# Nanobody mutations against a cupin 2 barrel protein

The target was Cupin 2 conserved barrel domain protein: MVATLASPPTTSIHLPDLIQYPASGVYSRILARDAVCRSSLFCLTAGTEIDKHTAPHNATIHIVEGAGKLTFQNEARFLEAGRFITVPAQIPYAIKALSNMTFVLTHSVNI

Starting nanobody, numbered sequentially along its chain: DVQLQESGGGSVQAGGSLTLSCTASGLVYNIPLSGWYRQAPGKERELIATILRSGTTDYKDSVQGRFIITRDNTGDNTKSTVTLQMNRLKPEDTAVYYCNTFDSKTDEETWGQGTRVTVSS

The two are predicted to dock like this:
Amino acid sequence: MVATLASPPTTSIHLPDLIQYPASGVYSRILARDAVCRSSLFCLTAGTEIDKHTAPHNATIHIVEGAGKLTFQNEARFLEAGRFITVPAQIPYAIKALSNMTFVLTHSVNI
Amino acid sequence: DVQLQESGGGSVQAGGSLTLSCTASGLVYNIPLSGWYRQAPGKERELIATILRSGTTDYKDSVQGRFIITRDNTGDNTKSTVTLQMNRLKPEDTAVYYCNTFDSKTDEETWGQGTRVTVSS
């Protein structure tokens, strides 16, 4: 579907109602999706790592709760609630949860 | 810049207790999180406990209920001491224990030197 031809429905989600931490690893779910964007909730149990990877899409990451570490371009950034991060397409990055940590990840396609 | 000093390691029989301490010197309000890791022989270093600036704690399942992380900051904000109380120790808790923290202004990660804990059966 091409999102530019129709107004998408309004989405309103209270994120705390969706937060779940598994015994280990990652819980994720799609919050909203259209032809050009996908937003997903990621809940990482303390100690969980998302290994260094490269994505073909621009990404934004908004930390909802908890703390962690983002590694990219030979640098590390501390993650905490309220942090908003942009990662351009093709830039490799890794994430480690240093506590139970939740973030929203939005991928957007180039138009 | 933040400097860490660890203490409290040693040998103990199974069922015993030890208290580890990690003192961070520097501007403590720049320390959003402190953590304890351990590395057993032949194993990778693993995160076992964290404490956030808010006081929120998280524990790995294998130590939950036995280990307690706490933090005490000096009133002048020049030192932060993070303590790991380890109770009902088991031989599988034998490892080198490391404390770790971040400076939120510089994003600099700092590690302690490591302190050895040996639990004999």

Every structure and every effect on binding reported here came from computation, not from experiment.

## Round 1: F102→N

F102→N, in the binder's CDR3, was predicted to weaken affinity relative to the starting design, which served as the reference. It exchanged an aromatic ring for a small polar amide. Neither design could be placed reliably on the target, so no contacts explained the loss.

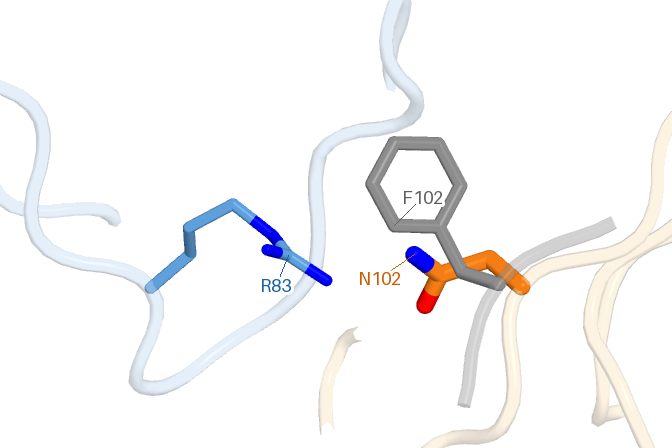
F102→N near target R83, with the old binder laid onto the new pose, the old side chain in gray, the new one in orange and the target in blue. Here and below, any dashes link polar atoms that lie close in one sampled model; the description keeps to bonds found in a majority of the models.

## Round 2: F102→L

Applied to the reference, F102→L disfavored predicted binding. Leucine kept the position hydrophobic but lacked the flat ring. This suggested that hydrophobicity alone was not enough, although there was no dependable pose to check the idea against.

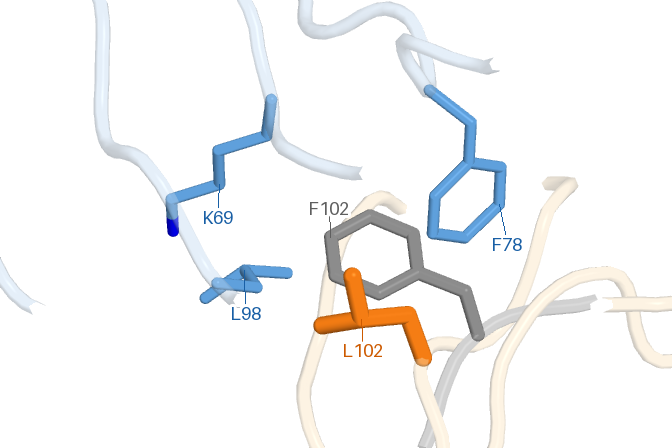
F102→L with target K69, F78 and L98.

## Round 3: T50→I

For the T50→I variant, modelled binding was weaker than that of the reference. This CDR2 mutation preserved threonine's branched shape while replacing its hydroxyl with hydrocarbon. The binding mode was uncertain before and after, leaving the cause open.

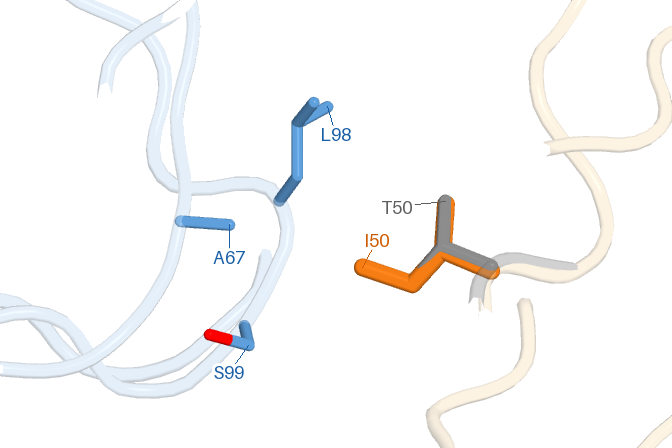
T50→I with target A67, L98 and S99, the old binder overlaid on the new pose.

## Round 4: R53→K

The verdict on R53→K was that it bound worse in the prediction. Lysine retained the positive charge in CDR2 but offered less scope for hydrogen bonding than arginine. Without a settled pose, that difference could not be tied to any target residue.

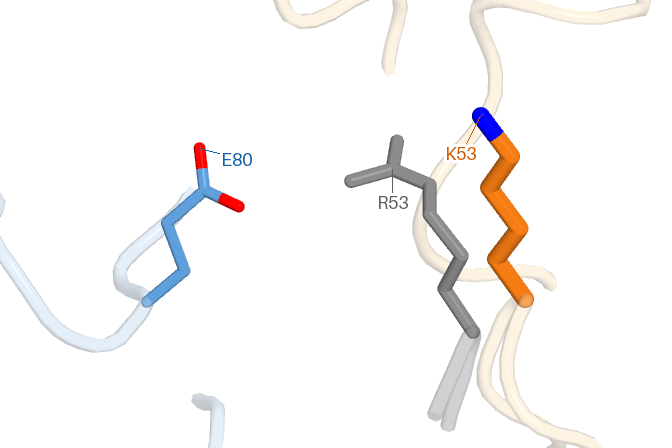
R53→K beside target E80.

## Round 5: D107→R

D107→R lowered the expected affinity for the target. It reversed a charge in CDR3 and lengthened the side chain. Either change might have mattered, and the modelled complexes were too uncertain to tell them apart.

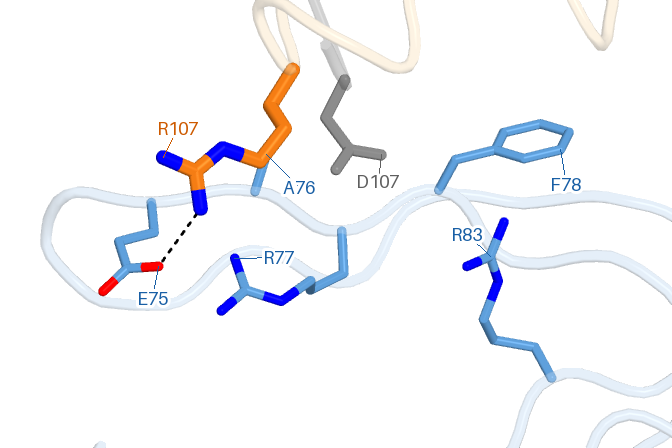
D107→R with target E75, R77, F78 and R83.

## Round 6: L52→F

Introduced into the reference, L52→F worked against computed binding. A branched aliphatic side chain in CDR2 became a larger, more rigid aromatic one. The added hydrophobic surface did not give the binder a well-defined position on the target.

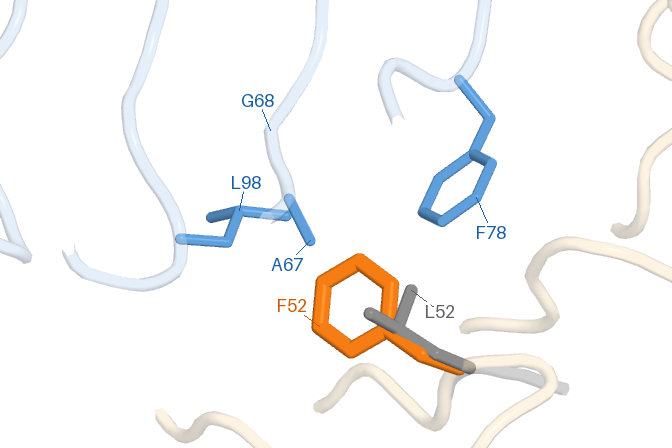
L52→F with target A67, F78 and L98, the old binder superimposed on the new pose.

## Round 7: L52→D

Predicted binding of the L52→D variant fell below that of the reference. Aspartate put a negative charge in place of hydrocarbon, and the pose remained unresolved. Since phenylalanine had also lost, both leucine's shape and its nonpolar character may have counted.

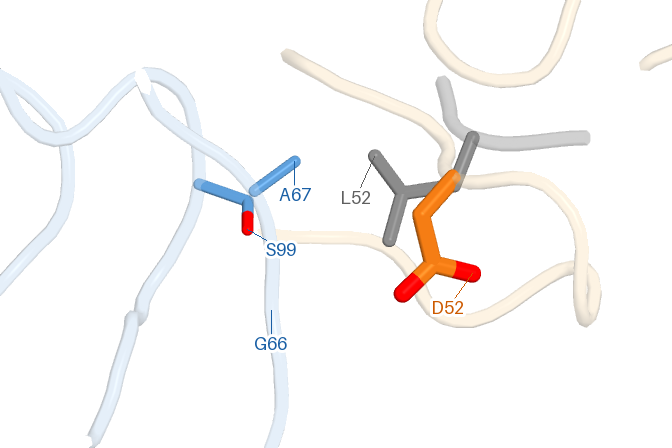
L52→D with target G66, A67 and S99.

## Round 8: P32→M

With P32→M, the nanobody was predicted to bind worse. Methionine replaced proline's backbone-constraining ring in CDR1 with a long, flexible side chain. Neither version gave contacts trustworthy enough to account for the result.

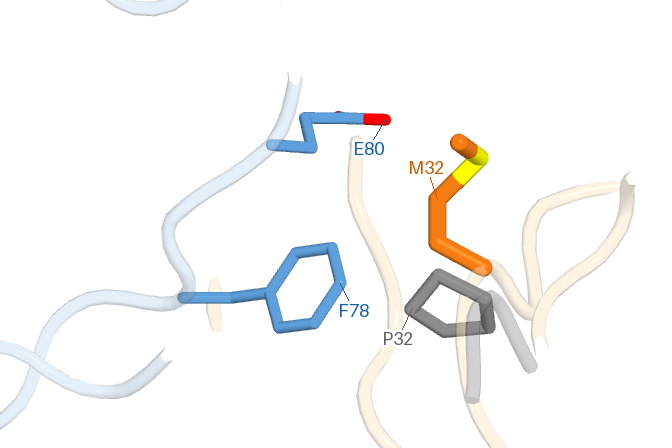
P32→M near target F78 and E80.

## Round 9: E109→L

E109→L weakened the modelled affinity. The mutation removed a carboxylate from CDR3, along with any ability to form a salt bridge there. Whether this caused the drop was unclear, as the binder's placement stayed in doubt.

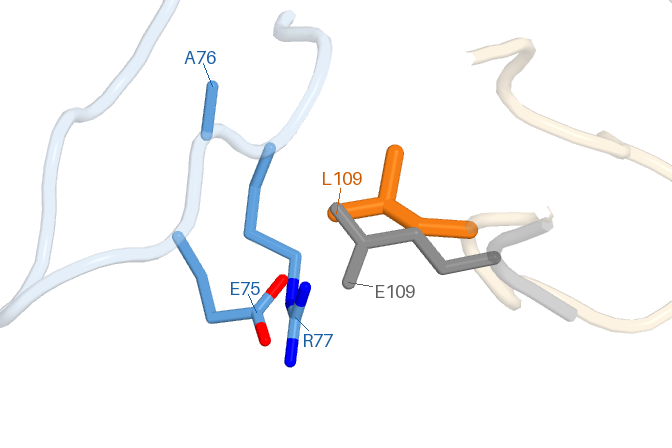
E109→L with target E75, A76 and R77, the old binder laid onto the new pose.

## Round 10: L33→P

Made in the reference, L33→P was computed to disfavor binding. Proline shortened the hydrophobic side chain, removed a backbone hydrogen-bond donor and restricted CDR1. The loop's shape may have suffered, but no reliable complex was available to show it.

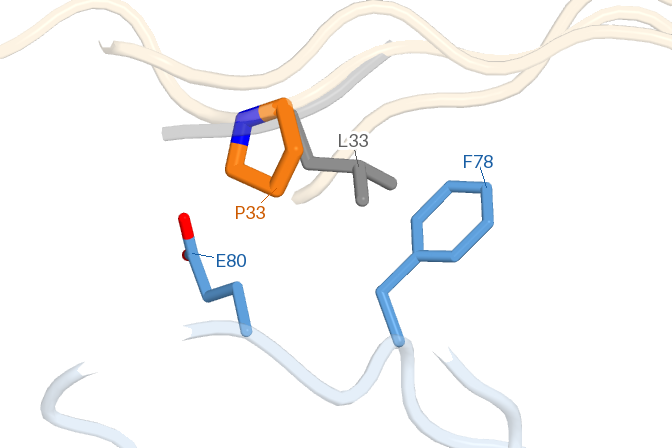
L33→P near target F78 and E80, the old binder overlaid on the new pose.

## Round 11: P32→I

The P32→I variant's expected binding was weaker than the reference's, again without a credible pose. Isoleucine, like methionine, added hydrophobic bulk, so the position seemed to dislike larger side chains. The starting design remained the reference, with none of the mutations so far retained.

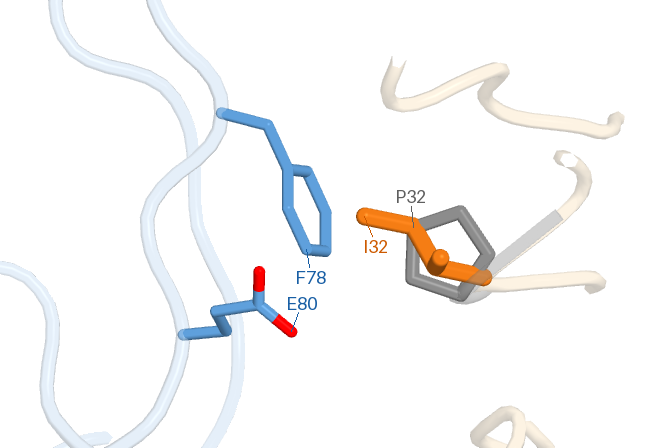
P32→I beside target F78 and E80.

## Round 12: D58→S

The upshot of D58→S was better predicted binding, and the variant became the reference. The binder, previously without a clear placement, now adopted a defined pose. Its S58, in CDR2, rested against target S99 and hydrogen-bonded to the backbone of target N100.

A small, neutral hydroxyl plausibly suited this target loop better than a carboxylate, which is costly to strip of water. The old contacts were unknown, however, so a direct comparison was impossible.

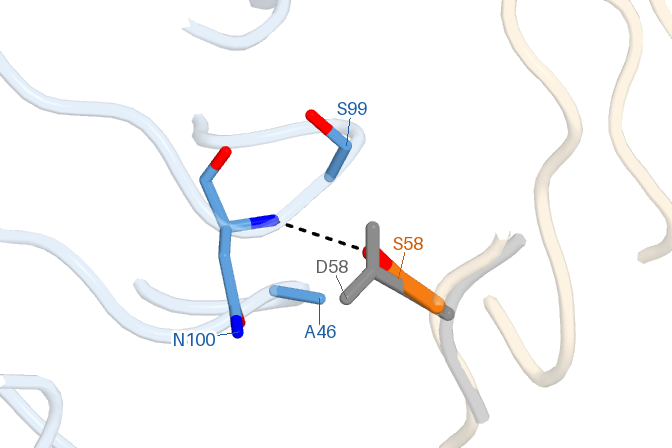
D58→S with target A46, S99 and N100.

## Round 13: D107→A

D107→A left predicted affinity about where it was and was not adopted. In the reference, binder D107 lay against target R77, hydrogen-bonded to the backbone of F78 and formed a salt bridge with R83. Alanine instead packed against target K69 and F78. Elsewhere, binder T50 lost both its packing and its backbone-directed hydrogen bond with target L98, and binder E109 lost a salt bridge to target K69.

The new packing may have offset these losses, or the polar contacts may have contributed little overall. Either way, the negative charge at binder position 107 appeared dispensable.

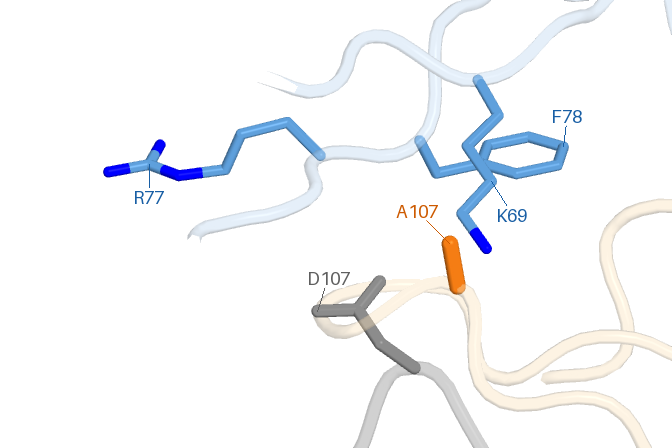
D107→A with target K69, R77 and F78, the old binder superimposed on the new pose.

## Round 14: D107→W

Applied to the reference, D107→W disfavored modelled binding and was dropped. Aspartate had engaged target R77, F78 and R83, whereas the tryptophan variant could no longer be positioned with confidence. Alanine had been tolerated and arginine had lost in the starting design, so the simplest inference was that this position had little room for a large side chain.

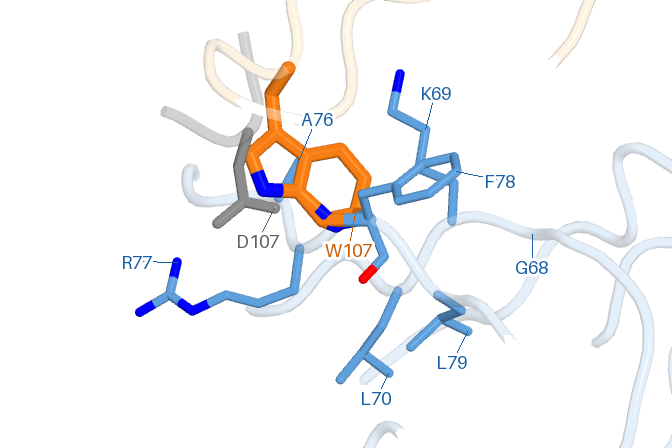
D107→W among target residues including K69, A76, R77 and F78.

## Round 15: F102→W

For the F102→W variant, computed binding was far stronger than that of the reference. It became the new reference, carrying S58 as well. Tryptophan packed against the same target residues as phenylalanine had, K69, F78 and L98, so a change of partners did not explain the gain.

The larger indole probably covered more of the patch formed by the target's F78 ring, L98 and the aliphatic stretch of K69. That reading also fitted the earlier losses with asparagine and leucine, both smaller and nonaromatic.

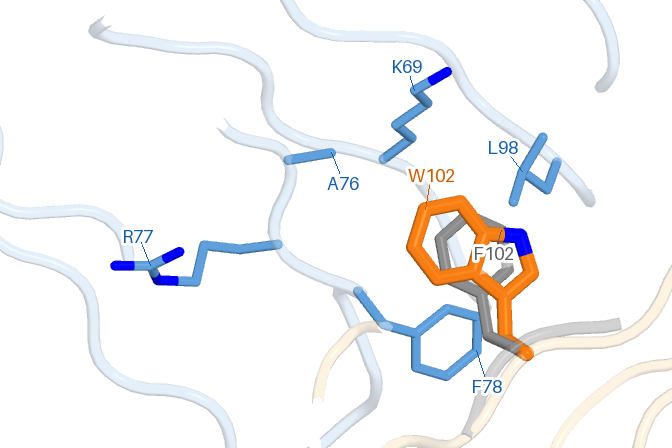
F102→W among target residues including K69, F78 and L98.

## Round 16: P32→G

With P32→G, the nanobody was expected to bind better, and the mutation joined S58 and W102 in the reference. Proline had packed against target F78, which glycine only grazed. Elsewhere, binder L52 gained contact with target A67, and binder S104 gained a hydrogen bond to target E80. Binder D107 lost its hydrogen bond to the target F78 backbone, and binder E109 lost its salt bridge to target K69.

Glycine's small size and backbone freedom may have let the surrounding loops settle more favorably. The losses with bulkier methionine and isoleucine were consistent with this.

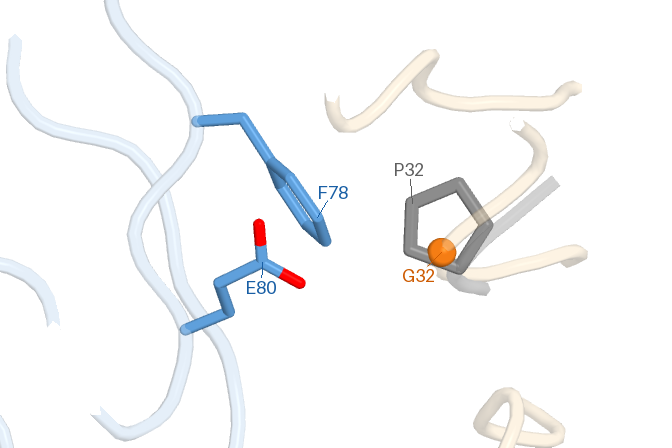
P32→G with target F78 and E80.

## Round 17: D103→W

D103→W reduced the predicted affinity, so the reference stood. The aspartate, in CDR3, had made only glancing contact with target F78, and tryptophan found no consistent partner on the target. Binder W102 gained packing against target R77, and binder D107 regained its hydrogen bond to the target F78 backbone.

These gains did not explain the decline. The large ring may have disturbed CDR3 while adding no interface of its own.

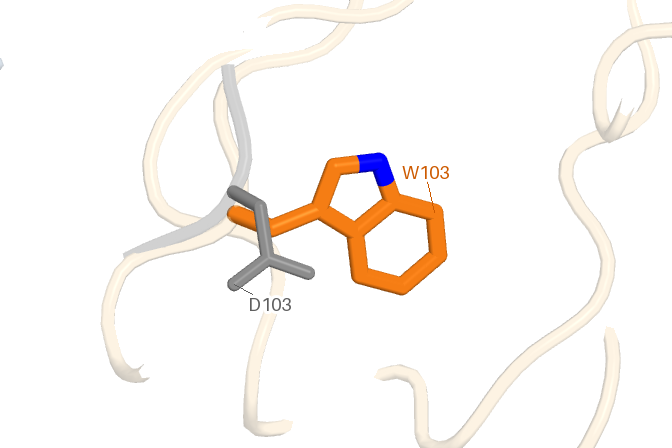
D103→W, with no target residue close enough to be drawn.

## The final design and what the target wanted

The best design overall combined P32→G, D58→S and F102→W: DVQLQESGGGSVQAGGSLTLSCTASGLVYNIGLSGWYRQAPGKERELIATILRSGTTSYKDSVQGRFIITRDNTGDNTKSTVTLQMNRLKPEDTAVYYCNTWDSKTDEETWGQGTRVTVSS

Its predicted binding was far better than that of the start, although the modelled interface carried only moderate confidence.

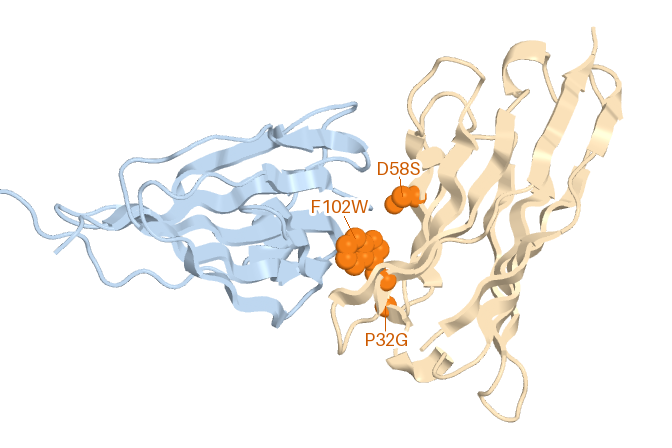
The whole final complex, with the target in pale blue, the binder in pale orange and the side chains that differ from the start as orange spheres.

The predictions favored hydrophobic coverage of target F78 and L98. A large aromatic at binder position 102 gave the greatest gain, with tryptophan spanning both residues and K69. Binder L33 also contacted F78 and L98, framework L47 met L98, and binder L52 lay against target G66, A67 and S99.

Around that patch, the favored design used compact polar side chains. Binder T50 hydrogen-bonded to the target L98 backbone. Binder S58 packed against target S99, though its earlier hydrogen bond to N100 was not among the final contacts. Binder S104 hydrogen-bonded to target E80 and, through its backbone, to R83. Binder D107 touched target R77 and formed a salt bridge with R83, yet alanine did about as well when tested. At binder position 32, the predictions preferred glycine despite its minimal contact.

The predictions argued against bulky residues at binder positions 32, 103 and 107, and against smaller, nonaromatic ones at 102. They also disfavored the replacements tried at binder L33, T50, L52, R53 and E109, although those comparisons lacked a reliable pose and offered less structural guidance.